# Design review: a minibinder against an Actinomycetota metal-binding protein

This site on a metal-binding protein from Actinomycetota poses a mixed chemical problem. Hydrophobic side chains from helices and strands share the surface with positively charged arginines and a short loop bearing serine and histidine. A binder has to cover the nonpolar surface while compensating any polar groups it takes out of water.

The target sequence, which may be one domain of the protein: MTCPCGHDEHRVPTTRDEIVAAMGLRNRLGDLLETVADDSSKWMSVMRCRECGRYWADDSLDSGHATLMFVYPIETGDPQAWLAQAQNVWA

The starting binder, 87 residues long: HVEDISVEEMLELYKTDFIKFLEIMAEKIKADNKNIDEDELDKIVASKIKKVKDGEKSEEVIDELLDELAERLGGKAVNMVYAYLYL

Here is the predicted structure of the unmutated complex.
């Protein structure tokens, strides 16, 4: 019984259904997540939940028609270092 | 339930029952975008359903839907449609 962000209830997406769910999650979480590190070369950022302080990846994929953004939970003590090493999960 | 339908099932509806696709897509957009103007979304979708019933091609109606969603309701709504169709 924890944060409204649901950090423990979600995982890195590995299927199309999970990607779509992660896009919907991004929309539902909205401004609860604030960007704390950004890497525009990868179209990725790290966000932090305003309520619990836990971190989320804001990741992307290219559908050919638009860049689609989706989120998943991460665990890191250093969001900028995490982002420097990160790769898009759907490349 | 709308929340239970898979991407594969949505793509099948797009091919075989485009009006049902539009109806379910609207419900998914509402479910994931609680702040969206639901009356405006419903007006857009009803307009496109009417065009389909009047014989317009689904390929053209979907392009009009995407343009109107982006213009009137924003990128979060239109990108849900992109995710189902083009991911």
């Amino acid at each position: 019984m924890t944060c409204p962000c649901g950090h423990d209830e979600h995982r890195v997406p590995t299927t199309r259904d999970e990607i779509v769910a992660a896009m919907g999650l991004r929309n539902r979480l909205g401004d609860l997540l604030e960007t704390v590190a950004d890497d525009s070369s990868k179209w990725m950022s790290v966000m932090r939940c305003r309520e619990c302080g836990r971190y989320w990846a804001d990741d992307s994929l290219d559908s050919g028609h638009a860049t689609l953004m989706f989120v998943y939970p991460i665990e890191t003590g250093d969001p900028q270092a995490w982002l420097a090493q990160a790769q898009n999960v759907w490349a | 339930h709308v929340e239970d339908i898979s991407v594969e099932e949505m793509l099948e509806l797009y091919k075989t029952d485009f009006i049902k696709f539009l109806e379910i897509m609207a419900e998914k957009i509402k479910a994931d975008n609680k702040n969206i103007d639901e009356d405006e979304l419903d007006k857009i979708v009803a307009s496109k359903i009417k065009k389909v019933k009047d014989g317009e091609k689904s390929e053209e109606v979907i392009d009009e839907l995407l343009d109107e969603l982006a213009e009137r309701l924003g990128g979060k709504a239109v990108n849900m449609v992109y995710a189902y169709l083009y991911l």

All structures and changes in binding described here are computational predictions, and none has been checked by experiment.

At the start, binder helix 1 meets target Arg16, Asp17 and Val20. Helix 2 and the loop after it lie against target Gly24, Asn27 and Arg28. Helix 5 and the terminal Leu87 cover the target's hydrophobic patch around Met23 and Leu68 and reach its His65 loop. Each step is made on, and compared with, the working design, meaning the best variant so far.

## Helix 5 and the arginine flanks

Step 1 replaces binder Asn79 with Val, and predicted binding is diminished. Asn79, in helix 5, rests against target Leu68, whereas the valine variant cannot be placed reliably on the target. A β-branched side chain may suit this helix poorly, but there are no dependable new contacts to check that against. Asn79 stays.

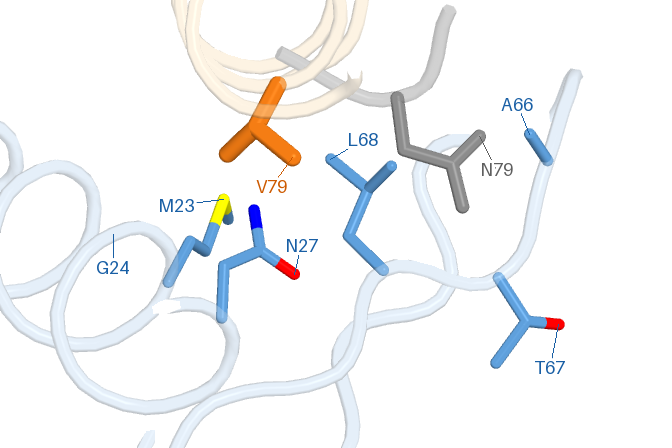
Binder Asn79 to Val, with the old side chain in gray, the new one in orange, and target residues including Met23, Asn27 and Leu68 in blue. These views use one predicted model apiece and draw its polar contacts as dashes; the text follows the consensus of the predictions, so the two can differ.

In step 2, binder Glu8 to Asp together with Lys34 to Pro is predicted to enhance affinity. In helix 1, Glu8 only grazes target Arg16, while the shorter Asp8 forms a salt bridge with it. In the loop, Lys34 has no lasting contact, while Pro34 lies against target Arg28 and may also stiffen the backbone. This step cannot divide the credit, and both replacements enter the working design.

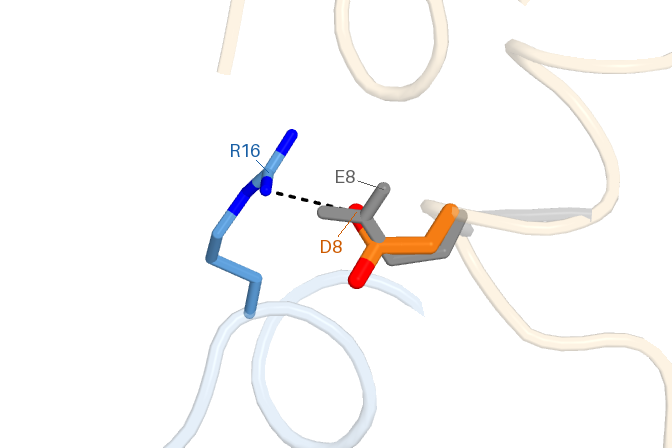
Binder Glu8 to Asp, beside target Arg16.

If binder Tyr82 is changed to Thr, as in step 3, binding is likely to be poorer. The tyrosine reaches from helix 5 to cover target His65 and Ala66. Threonine only brushes these residues, Ser63 and Leu68, which suggests that it is too small to stand in for the ring. Tyr82 is retained.

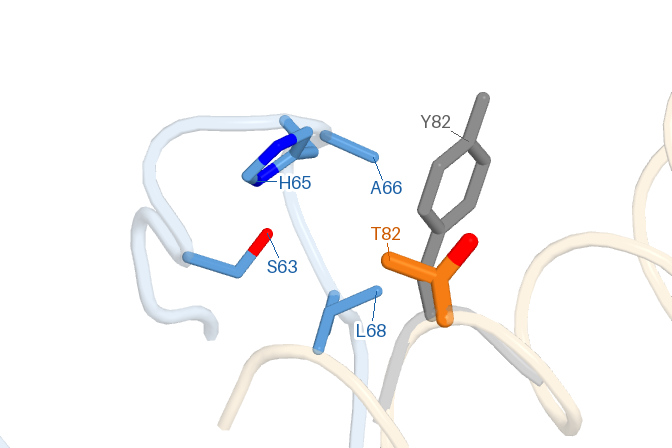
Binder Tyr82 to Thr, with target Ser63, His65, Ala66 and Leu68.

Step 4 takes binder Asn33 to Val, and modelled binding is enhanced. This loop position gives up its hydrogen bond and close packing with target Asn27, but its neighbours take over: binder Asp32 gains a backbone hydrogen bond to Asn27, and Pro34 now rests on it too. The benefit probably lies in how the whole loop settles. Val33 is carried forward.

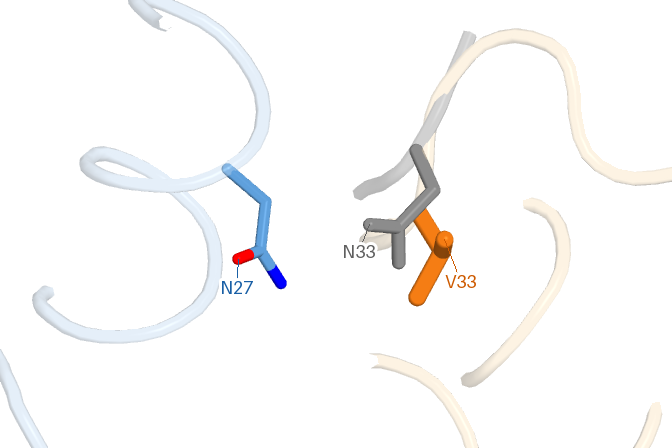
Binder Asn33 to Val, beside target Asn27.

## Around target Arg16 and the His65 loop

Step 5, binder Asp8 to Trp, is predicted to reduce affinity. The salt bridge to target Arg16 disappears, and although an indole can stack on arginine, this one finds no stable contact with the target. The working design keeps Asp8.

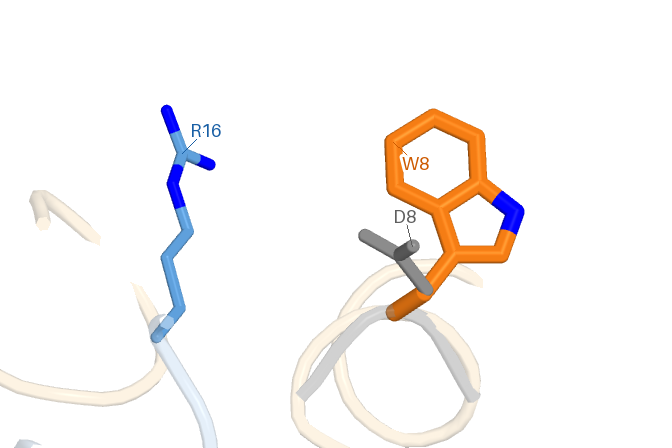
Binder Asp8 to Trp, beside target Arg16.

With binder Tyr86 to Glu in step 6, binding is expected to be better. Near the end of helix 5, the tyrosine simply leans on target His65. Glutamate fits against both Ser63 and His65, hydrogen bonds to each, and also bonds to the His65 backbone. A carboxylate appears well matched to the donors this loop offers, and Glu86 joins the working design.

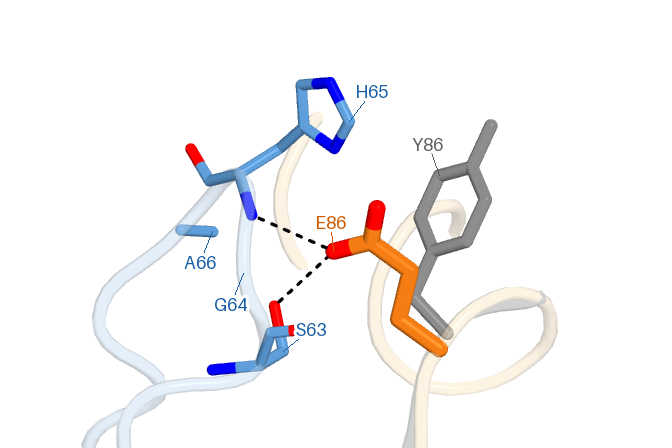
Binder Tyr86 to Glu, with target Ser63, Gly64, His65 and Ala66.

Step 7 pairs binder Lys76 to Met with Tyr82 to Leu, both in helix 5, and computed binding is greatly diminished. Met76 lies against target Asn27 as the lysine does, while Leu82 keeps target His65 but loses Ala66. A cost for removing the ring would agree with step 3, though losing the lysine's charge may also matter. Neither replacement is kept.

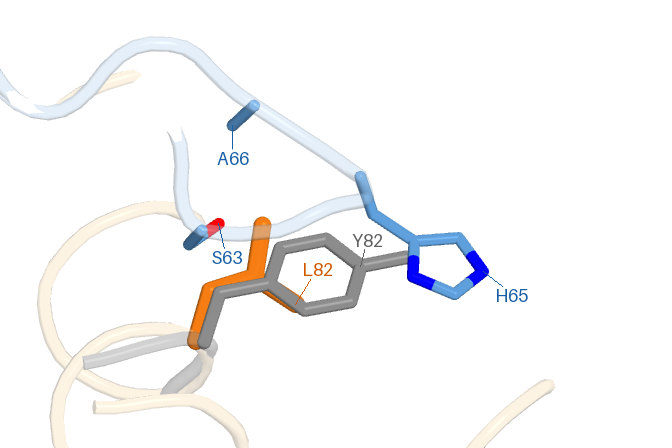
Binder Tyr82 to Leu, with target Ser63, His65 and Ala66.

Step 8, binder Asp8 back to Glu, is predicted to leave affinity about the same. The salt bridge with target Arg16 fades to a glancing contact, so a negative charge nearby may be enough. This hints that Pro34 supplies much of the gain in step 2, although the binder has since changed elsewhere. Asp8 remains.

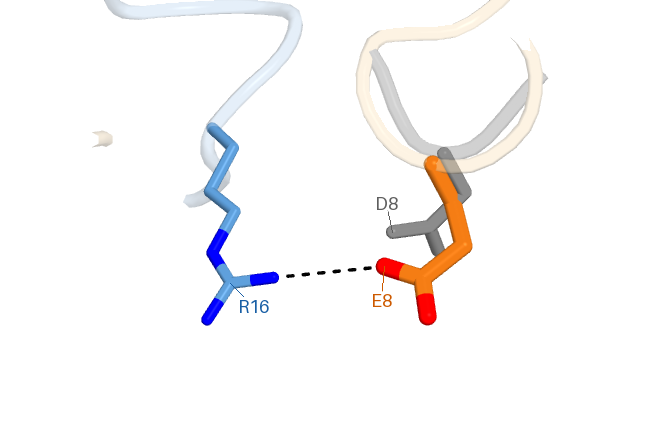
Binder Asp8 to Glu, beside target Arg16.

## The hydrophobic patch at target Met23 and Leu68

If binder Ala83 becomes Ile, as in step 9, binding is expected to be far poorer. The alanine's methyl group, on helix 5, sits on target Met23. Isoleucine also reaches target Val20 and Leu68, and binder Tyr82 picks up Leu68. However, binder Glu86 loses its packing on target His65 and its bond to that residue's backbone, and binder Leu87 loses target Ile19. The extra bulk seems to wedge the end of the helix out of position, so Ala83 stays.

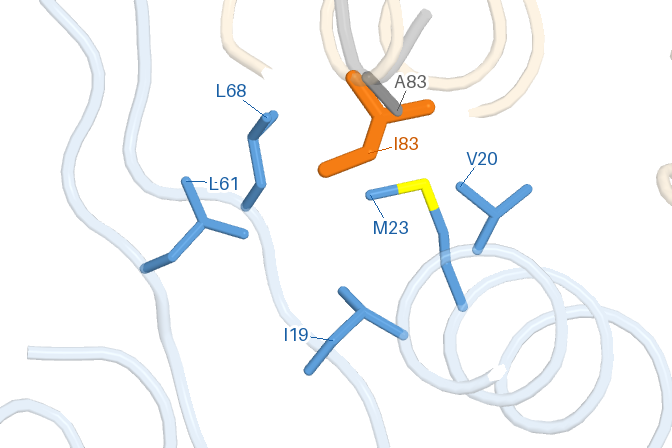
Binder Ala83 to Ile, among target Ile19, Val20, Met23, Leu61 and Leu68.

Step 10 combines binder Asn79 to Met with Ala83 to Tyr, and predicted binding falls sharply. The original residues contact target Leu68 and Met23, respectively, but the variant yields no trustworthy bound arrangement. Crowding at position 83 would fit step 9, though the methionine's share is unknown. Both replacements are dropped.

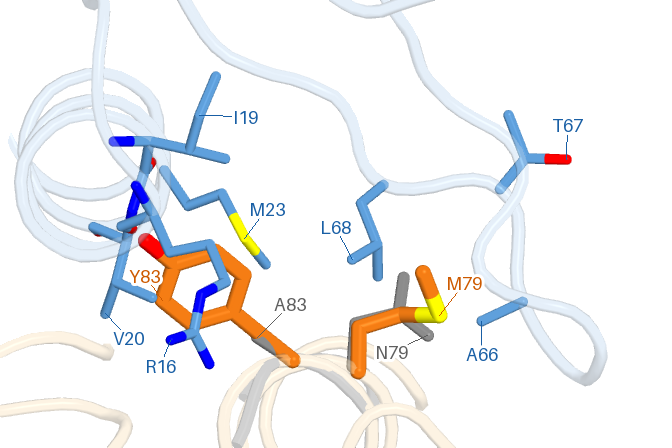
Binder Asn79 to Met and Ala83 to Tyr, laid onto the earlier design's pose, with target residues including Val20, Met23 and Leu68.

## The polar rim and its neighbours

Step 11, binder Leu11 to Gln, is predicted to enhance affinity. The leucine in helix 1 makes no persistent target contact, whereas the glutamine amide hydrogen bonds to target Arg16. Binder Leu87 also gains contact with target Leu68. Giving the arginine another polar partner plausibly explains the gain, and Gln11 is adopted.

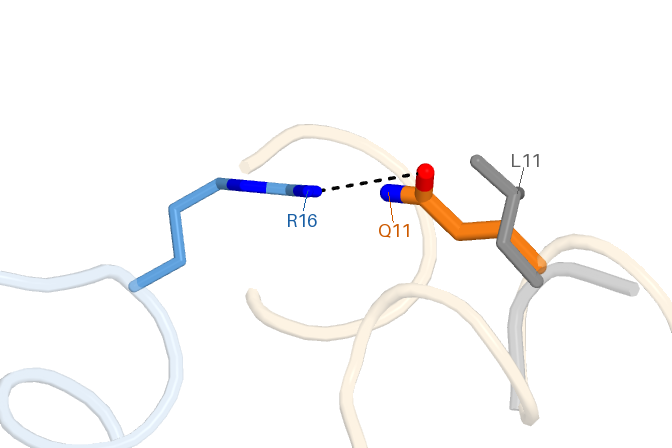
Binder Leu11 to Gln, beside target Arg16.

With binder Glu86 to His in step 12, binding is expected to be poorer. Histidine still touches and hydrogen bonds to target His65, but the links to Ser63 and the His65 backbone are gone. Elsewhere, binder Leu87 loses target Leu68 while binder Val7 gains target Val20. Engaging the loop broadly seems to matter, and Glu86 is retained.

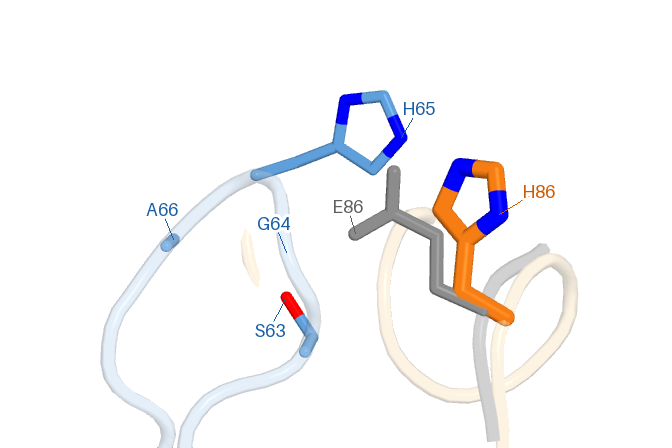
Binder Glu86 to His, with the target loop from Ser63 to Ala66.

Step 13 takes binder Asp8 to Lys and Tyr82 to Thr, and modelled binding is diminished. Lys8 puts a positive charge beside target Arg16 in place of the salt bridge. Thr82 trades the ring's packing on target His65 and Ala66 for faint contact with Ser63 and Ala66. Either could account for the decline, which comes despite binder Val7 gaining target Val20. Neither is kept.

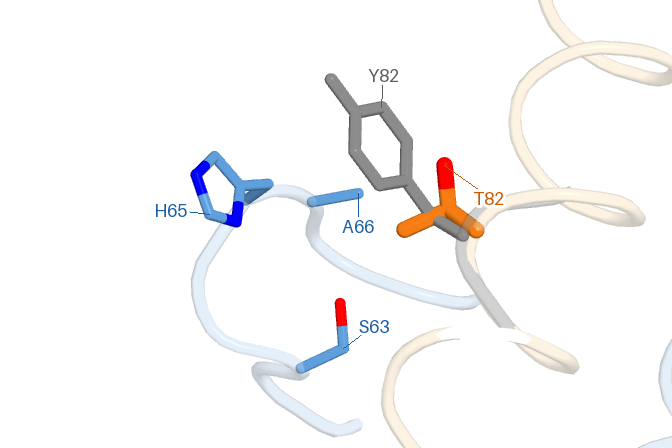
Binder Tyr82 to Thr, with target Ser63, His65 and Ala66.

Step 14, binder Asn79 to Arg, is predicted to roughly preserve affinity. Instead of resting on target Leu68, the arginine skims Met23, Ala66, Thr67 and Leu68. Binder Ala83 gains target Leu68 while binder Gln11 loses its bond to target Arg16, so gains and losses may cancel. The working design keeps Asn79.

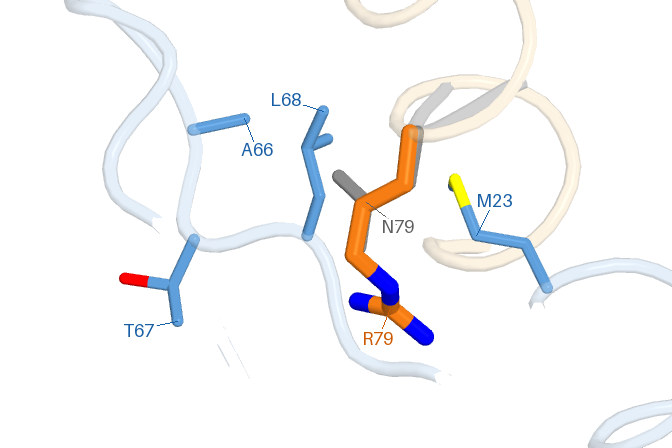
Binder Asn79 to Arg, with target Met23, Ala66, Thr67 and Leu68.

If binder Asp8 goes to Tyr and Pro34 to Asn, as in step 15, binding is expected to be much poorer. Tyr8 hardly reaches target Arg16 and cannot form the salt bridge. Asn34 bonds to the backbone of target Asn27 but gives up the proline's packing on Asn27 and Arg28, and binder Met80 loses target Met23. The new hydrogen bond apparently cannot offset these losses, and the pair is set aside.

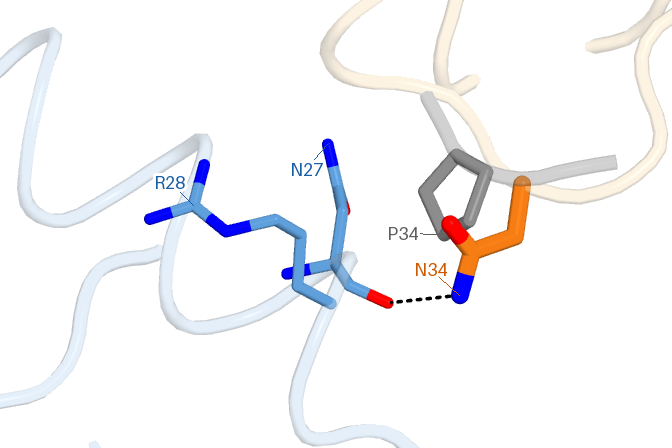
Binder Pro34 to Asn, with target Asn27 and Arg28.

Step 16 returns binder Pro34 to Lys and Glu86 to Tyr, and computed binding is greatly diminished. Lys34 contacts target Arg28 but not Asn27, and Tyr86 rests on target His65 without the glutamate's hydrogen bonds. Binder Gln11 and Asp32 also lose their bonds to target Arg16 and Asn27, respectively, and binder Leu87 loses target Leu68, suggesting that these contacts support one another. Pro34 and Glu86 stay.

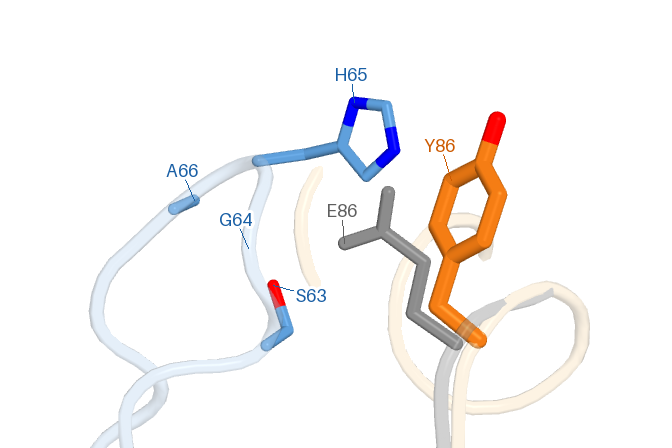
Binder Glu86 to Tyr, with target Ser63, Gly64, His65 and Ala66.

## The interface as a whole

The best design of the series is the one from step 11, carrying Glu8 to Asp, Leu11 to Gln, Asn33 to Val, Lys34 to Pro and Tyr86 to Glu. It is predicted to bind far better than the start, and its interface is modelled with confidence.

Its sequence: HVEDISVDEMQELYKTDFIKFLEIMAEKIKADVPNIDEDELDKIVASKIKKVKDGEKSEEVIDELLDELAERLGGKAVNMVYAYLEL

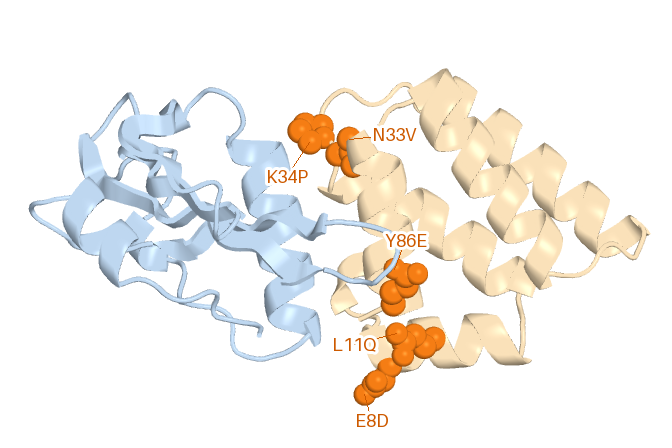
The whole final complex, with the target in pale blue, the binder in pale orange, and side chains that differ from the start as orange spheres.

Around target Arg16, the predictions favor an acidic residue at binder position 8, either Asp or Glu, and a hydrogen-bonding Gln at 11. Beside target Asn27 and Arg28, they favor Val33 and Pro34 in the binder loop, next to the salt bridge from binder Asp32 to Arg28. At the target's His65 loop, they favor the ring of binder Tyr82 and the carboxylate of Glu86.

Over the hydrophobic patch, the predictions favor a small residue, Ala, at binder position 83, while 79 accepts Asn or Arg. Binder Val7, Met80, Tyr84 and Leu87 supply further packing but, like Asp32, are never varied, and Lys76 is never varied alone. The predictions argue against bulk at 83, Val at 79, smaller side chains at 82, His or Tyr at 86, and Trp at 8. Paired replacements also caution, less directly, against Lys or Tyr at 8 and against giving up Pro34.